# Editing a Nanobody Against Glutaredoxin 3

Our target is Glutaredoxin 3: MRHFKIITQDDCKYCDRAKALIREMGDTFSEINLSTFTEEARGAFKKRYGTVPQVFLETVRIGGSDDLAAWYAT

Our starting binder is a nanobody: QVQLVETGGGLVQAGGSLRLSCATSGFTDGFYREGWYRQAPGKERELVASIIADVVIKYADSVKGRFTISRDNAKNTISLEMNSLKPDDTAVYYCNIRDLLKPSLNNWGQGTQVTVSS

Predicted structure:
């Protein structure tokens, strides 16, 4: 059982898919939802990361929803 | 609205092969686990193989190396290639699709009989 950190926002289809995949595989996650942040903070996060979701395992960035699926497939 | 139709079952000798297909229709945009289950007389239904996002695949230990699940997105079909069939593989095989975003929504086909003679 692993614990992921996932950066998300509201109304994000691929965020929902990433969370559902983690649950289906029997793992857990903590969510950092950018929609609860100020516009300036959201801008700073998007400048660094680009899109959501962003999935991390400990300090390792796995990537988005498709990257997570590929990671689970190995 | 939602329909799953299994085909490809039949009678085959031990060591033989069959390919099951599941035609899917009526599904909306969602995130699905798709798979095959089987039920022999007097036994509980068991997972045979499942696939998520075309790449995350799981098999029952009893079929690993012999069965292959795949999805054809153009034809909206889920296939199960069954090789090296054994009498113990005899069962009704069911196609199943579960919406991982709405887990209470679980869709089953009517089943197709596979009979493996010794």
């Amino acid at each position: 059982m692993r614990h992921f950190k996932i950066i998300t926002q509201d109304d994000c289809k691929y965020c929902d898919r990433a969370k559902a995949l983690i649950r289906e595989m029997g793992d857990t996650f903590s969510e950092i939802n950018l929609s609860t942040f100020t516009e300036e903070a959201r801008g700073a996060f998007k400048k660094r990361y680009g899109t959501v979701p962003q999935v991390f395992l400990e300090t390792v960035r796995i990537g988005g929803s498709d990257d997570l699926a590929a990671w689970y497939a190995t | 609205q939602v329909q799953l139709v299994e085909t490809g079952g039949g009678l085959v000798q031990a060591g033989g092969s069959l390919r099951l297909s599941c035609a899917t229709s009526g599904f909306t945009d969602g995130f699905y686990r798709e798979g095959w289950y089987r039920q022999a007389p007097g036994k509980e239904r068991e997972l045979v193989a499942s696939i998520i996002a075309d790449v995350v695949i799981k098999y029952a230990d009893s079929v690993k190396g012999r069965f292959t699940i795949s999805r054809d997105n153009a034809k909206n079909t889920i296939s199960l290639e069954m090789n090296s069939l054994k009498p113990d593989d005899t069962a009704v095989y069911y196609c199943n699709i579960r919406d991982l975003l709405k887990p209470s929504l679980n869709n089953w086909g009517q089943g197709t009989q596979v009979t493996v003679s010794s």

The site is a helical surface of the target, with charged D16, R17 and E24 beside the largely nonpolar L21, M25, A69, A70, Y72 and A73. Every structure and outcome here comes from computation, not laboratory measurement. We number residues sequentially along each chain, without an antibody scheme. Edits are always in the binder, and each variant is built on and compared with the incumbent, the best design so far.

## 1. F31Y/R33K/L100F

In CDR1, F31 rests against the target's R17, A20 and L21, and R33 forms a salt bridge with E24, which L100 of CDR3 also touches. It would seem that these edits leave predicted affinity where it was, so we keep the starting design. Y31 touches only R17, K33 preserves the bridge, and F100 adds A20. Gains and losses may cancel.

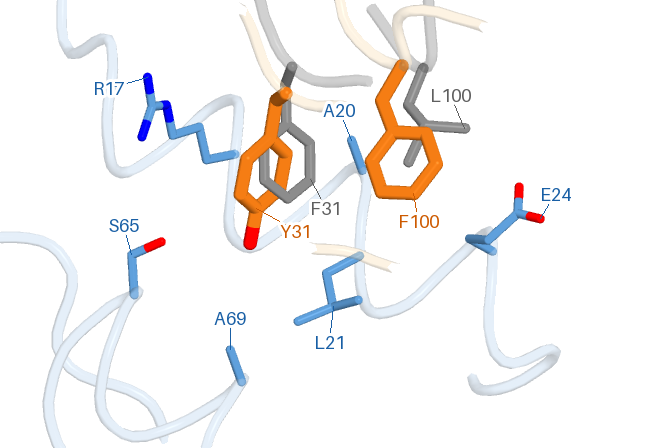
F31Y and L100F near target R17, A20, L21 and E24, with old side chains gray, new ones orange and target residues blue. Throughout, dashed lines are the polar contacts of just the one model drawn; some don't hold up in repeat predictions, and the text doesn't count them.

## 2. V56A

V56, in CDR2, sits against the target's M25, A69 and Y72. Applied to this binder, V56A is predicted to be highly detrimental to binding. No reliable binding arrangement emerges, plausibly because a lone methyl group leaves this nonpolar patch underfilled.

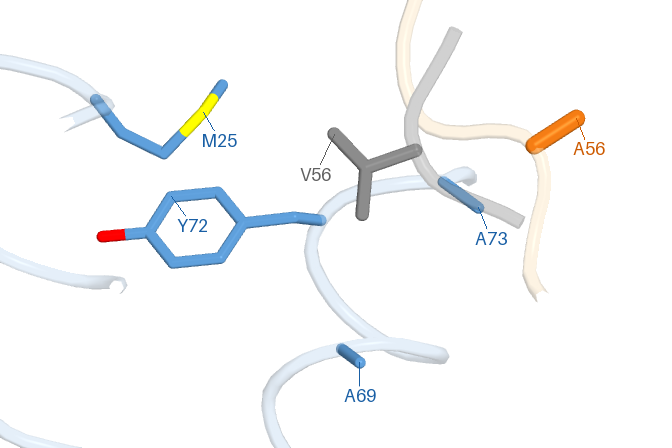
V56A with target M25, A69, Y72 and A73.

## 3. G30T/L100Q/L101F

G30 in CDR1 grazes the target's R17, while in CDR3, L100 meets E24 and L101 meets D16. These edits presumably make the binder inferior to the incumbent in modelled binding. Its placement becomes uncertain, so contacts cannot tell us which edit is responsible.

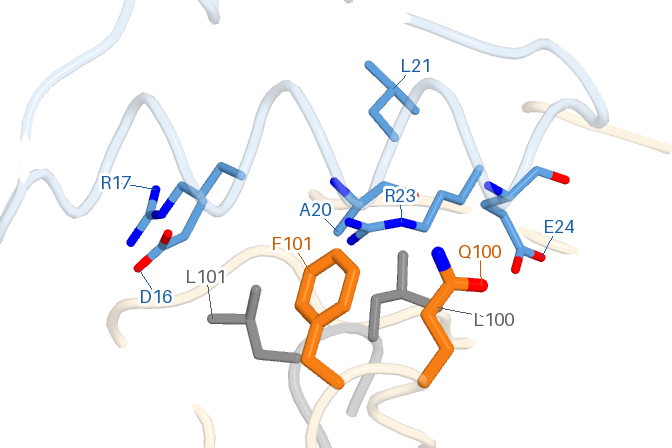
L101F and L100Q, overlaid on the earlier pose, near target D16, R17, A20 and E24.

## 4. G30Q/R33H/L100T

G30 borders the target's R17, and both R33 and L100 engage E24. Introducing these edits is expected to lower binding sharply. The complex has no dependable structure. Histidine, short and mostly neutral, would replace the salt bridge poorly, but the other edits may contribute.

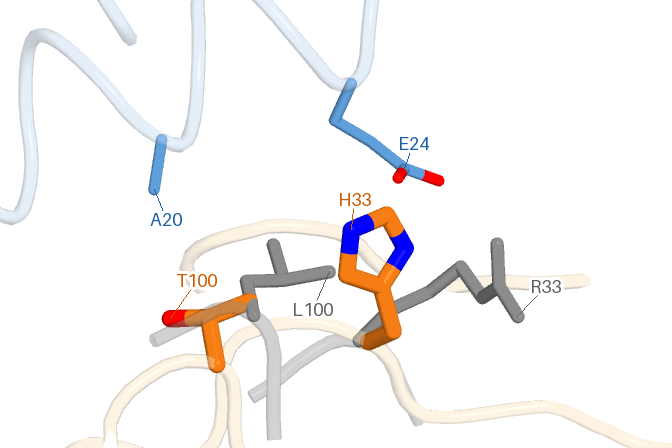
L100T and R33H, overlaid on the earlier pose, with target A20 and E24.

## 5. V56I

We return to V56 and its target neighbors M25, A69 and Y72. V56I renders the binder more potent in the prediction, and becomes the incumbent. Isoleucine keeps those contacts and also reaches L21 and A73. Its extra carbon probably fills space that valine leaves open.

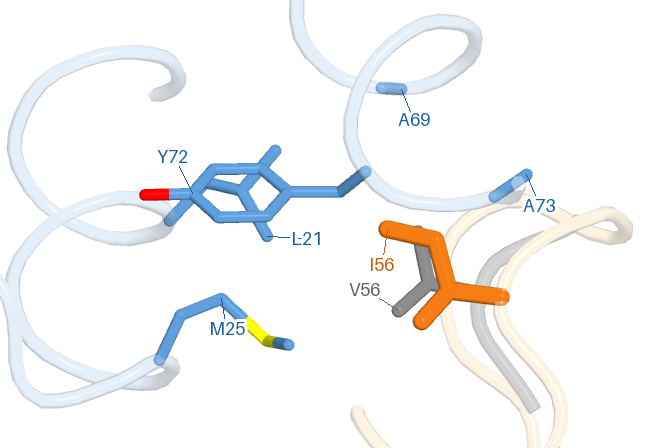
V56I with target L21, M25, A69, Y72 and A73.

## 6. F31L/V55R/I56L

F31 now touches the target's R17 and L21. In CDR2, V55 covers A69 and A73, beside I56 in the nonpolar patch. For predicted binding, this variant is a step backward. L31 adds A20, but R55 loses A73, and L56 loses L21 and A69. Thinner coverage of the patch is a plausible cause, though no edit is isolated.

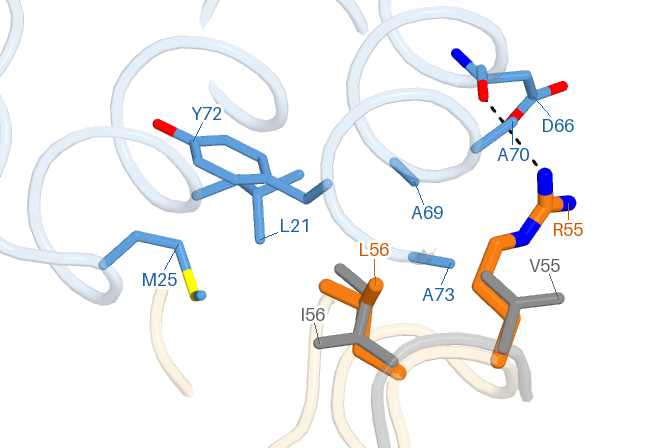
I56L and V55R with target L21, M25, A69, Y72 and A73.

## 7. V55F/I56L/L100K

V55 and I56 share the target's A69 and A73, and L100 lies against E24. It would seem that these edits leave computed affinity far lower. No trustworthy pose remains. Phenylalanine may crowd the helix, and whatever attraction lysine has for E24 does not rescue the combination.

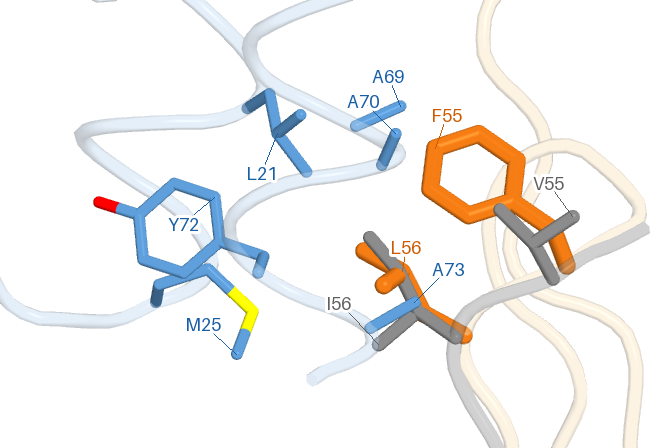
V55F and I56L, overlaid on the earlier pose, with target L21, M25, A69, Y72 and A73.

## 8. L100Y

Now we change only L100, the neighbor of the target's E24. L100Y is predicted to be severely detrimental to binding, and the binder no longer settles convincingly on the target. Phenylalanine is tolerated here in variant 1, so the hydroxyl may be the problem, although the surrounding binder residues also differ.

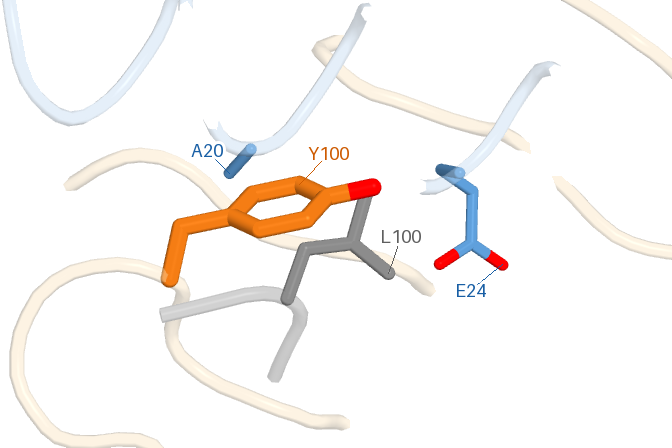
L100Y with target A20 and E24.

## 9. K58M

K58, in CDR2, has no consistent contact with the target. K58M presumably leaves modelled binding on par with the incumbent, and is not kept. Methionine only brushes the target's M25, probably too lightly to matter.

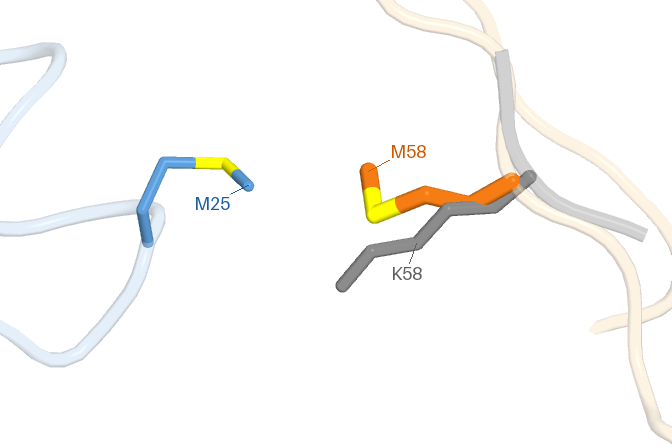
K58M with target M25.

## 10. F31Y

The ring of F31 lies against the target's R17 and L21. Introducing F31Y alone is expected to raise binding, and we carry it forward. Tyrosine keeps both partners, while the binder's L101 gains R17 and I56 loses A69. A ring with a polar tip may suit the arginine's surroundings, but the contacts do not clearly explain the gain.

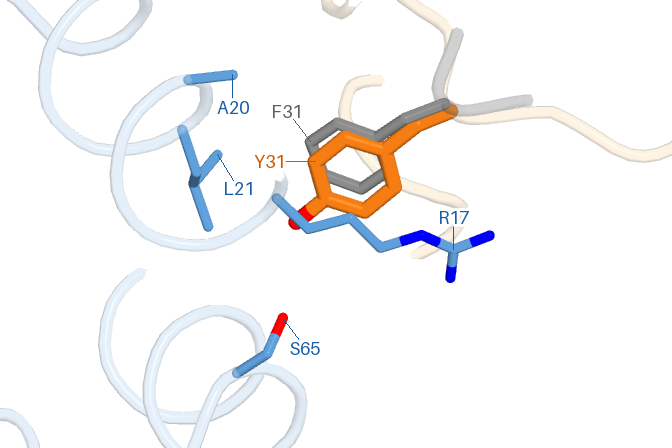
F31Y with target R17, A20, L21 and S65.

## 11. R33K/V55I/K58R

R33 pairs with the target's E24, V55 covers A69 and A73, and K58 at most skims M25. Together these edits render the binder more potent by prediction, giving us a new incumbent.

K33 retains the salt bridge, I55 extends to A70, and R58 hydrogen-bonds to the backbone of Y72. The binder's I56 also trades M25 for A69. Fuller packing and the new hydrogen bond could both help, but we cannot divide the credit.

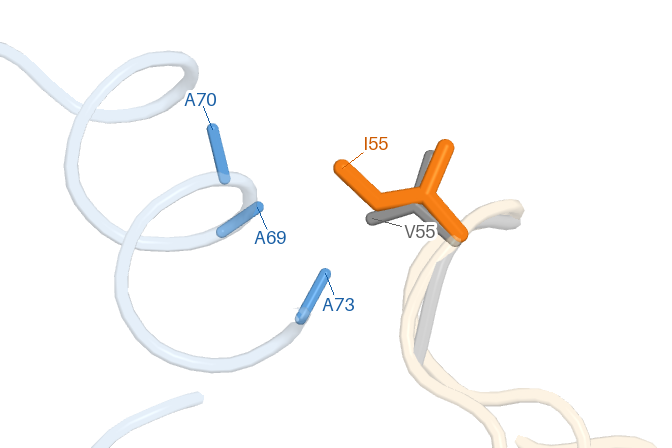
V55I with target A69, A70 and A73.

## 12. Y31D

In this incumbent, Y31 leans on the target's R17. In computed binding, Y31D is a large step backward. Yet aspartate stays against R17 and even forms a salt bridge with it. The likely lesson is that an ion pair cannot repay the loss of the broad ring and the cost of stripping water from a charge.

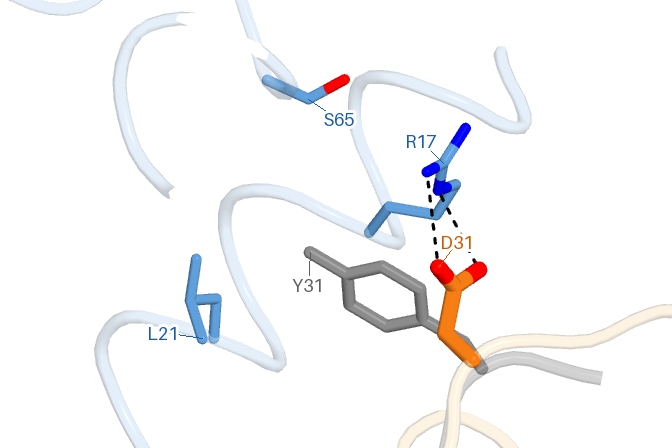
Y31D with target R17, L21 and S65.

## 13. L101I

L101 touches the target's D16 and R17. It would seem that L101I leaves predicted affinity unchanged, so leucine stays. Isoleucine meets the same residues, suggesting that the exact branching matters little here.

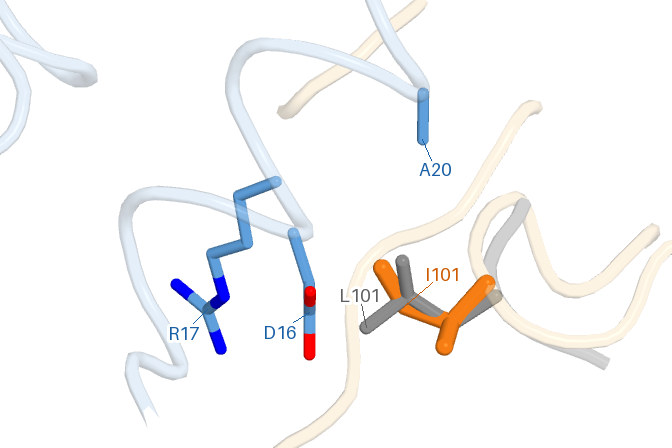
L101I with target D16, R17 and A20.

## 14. Y31H

Again we take Y31, beside the target's R17. Applied to this binder, Y31H is predicted to be detrimental to binding. Histidine still touches R17, so the contacts alone do not explain the loss. Its smaller, more polar ring probably offers the arginine a poorer surface than tyrosine does.

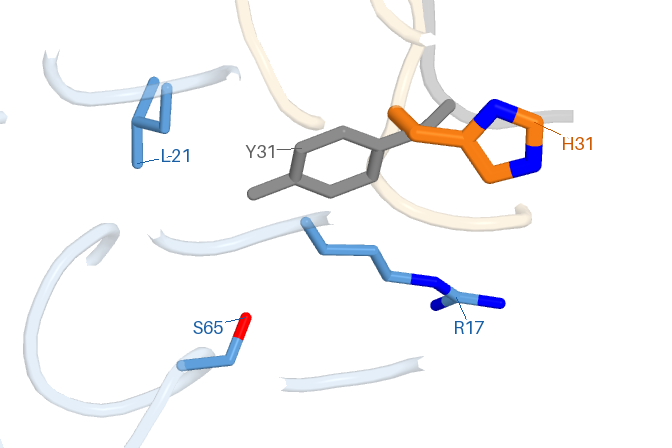
Y31H with target R17, L21 and S65.

## 15. K33D/A53G/L100I

K33 and L100 both engage the target's E24, and A53 in CDR2 lightly touches L21 and A69. These edits presumably make modelled binding inferior to the incumbent's.

D33 puts a negative charge beside E24, G53 has no lasting contact, and I100 adds A20. Elsewhere in the binder, I55 loses A70 and R58 moves its hydrogen bond to the backbone of E24. Repulsion in place of a salt bridge is the natural suspect, though it is not tested alone.

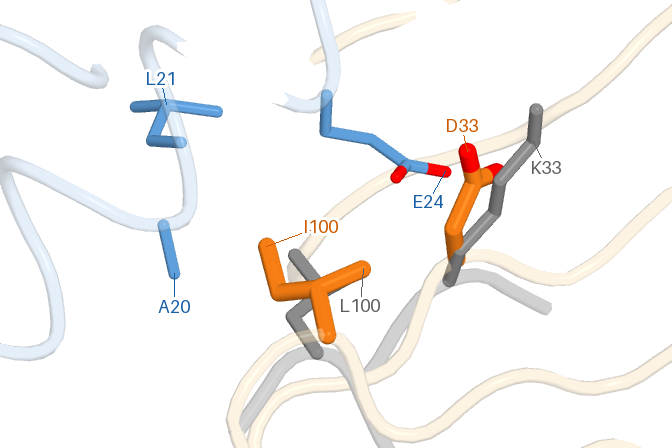
L100I and K33D with target A20, L21 and E24.

## 16. I55L/R58I/L100N

I55 covers the target's A69, A70 and A73, R58 bonds to the backbone of Y72, and L100 meets E24. Introducing these edits is expected to lower binding greatly. The model cannot place the binder with confidence. An isoleucine side chain cannot make arginine's hydrogen bond, and asparagine offers less nonpolar surface than leucine, but any of the edits could be responsible.

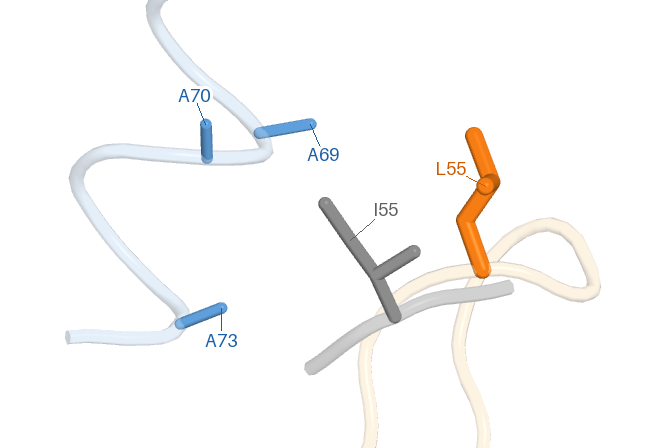
I55L with target A69, A70 and A73.

## What this target wants

The best design overall is variant 11, which carries F31Y/R33K/V55I/V56I/K58R relative to the start: QVQLVETGGGLVQAGGSLRLSCATSGFTDGYYKEGWYRQAPGKERELVASIIADIIIRYADSVKGRFTISRDNAKNTISLEMNSLKPDDTAVYYCNIRDLLKPSLNNWGQGTQVTVSS

Its modelled interface is confident, and it is predicted to bind far better than the starting nanobody.

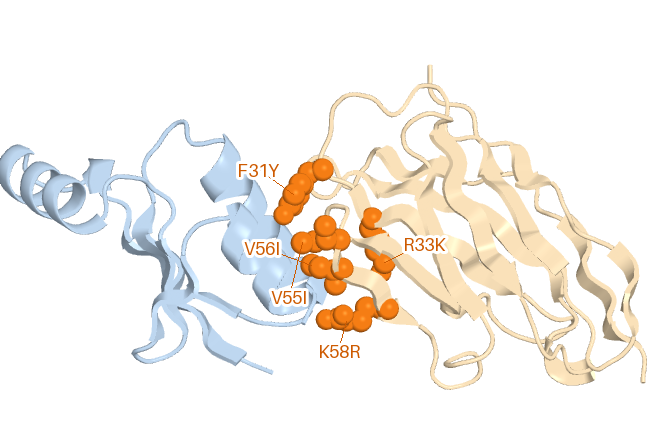
The final complex, with the target pale blue, the binder pale orange and side chains that differ from the start as orange spheres.

On the target's nonpolar patch, the predictions favor branched aliphatic side chains from CDR2. Isoleucine at binder position 56 has the clearest support, filling the space among L21, A69, Y72 and A73. I55 over the alanines and R58 at the Y72 backbone are supported only as part of a combination.

Against the target's R17, the predictions favor a large aromatic ring at binder position 31, with tyrosine ahead of phenylalanine. The target's E24 appears to want positive partners, supplied by the binder's K33 and R98, with I52 and L100 packed alongside. At position 101, either leucine or isoleucine serves against D16 and R17.

The predictions argue against shrinking position 56, placing aspartate or histidine at 31, and placing tyrosine at 100. Less certainly, because they appear only in combinations, they also disfavor removing the positive charge at 33, putting leucine at 56, and making 100 polar.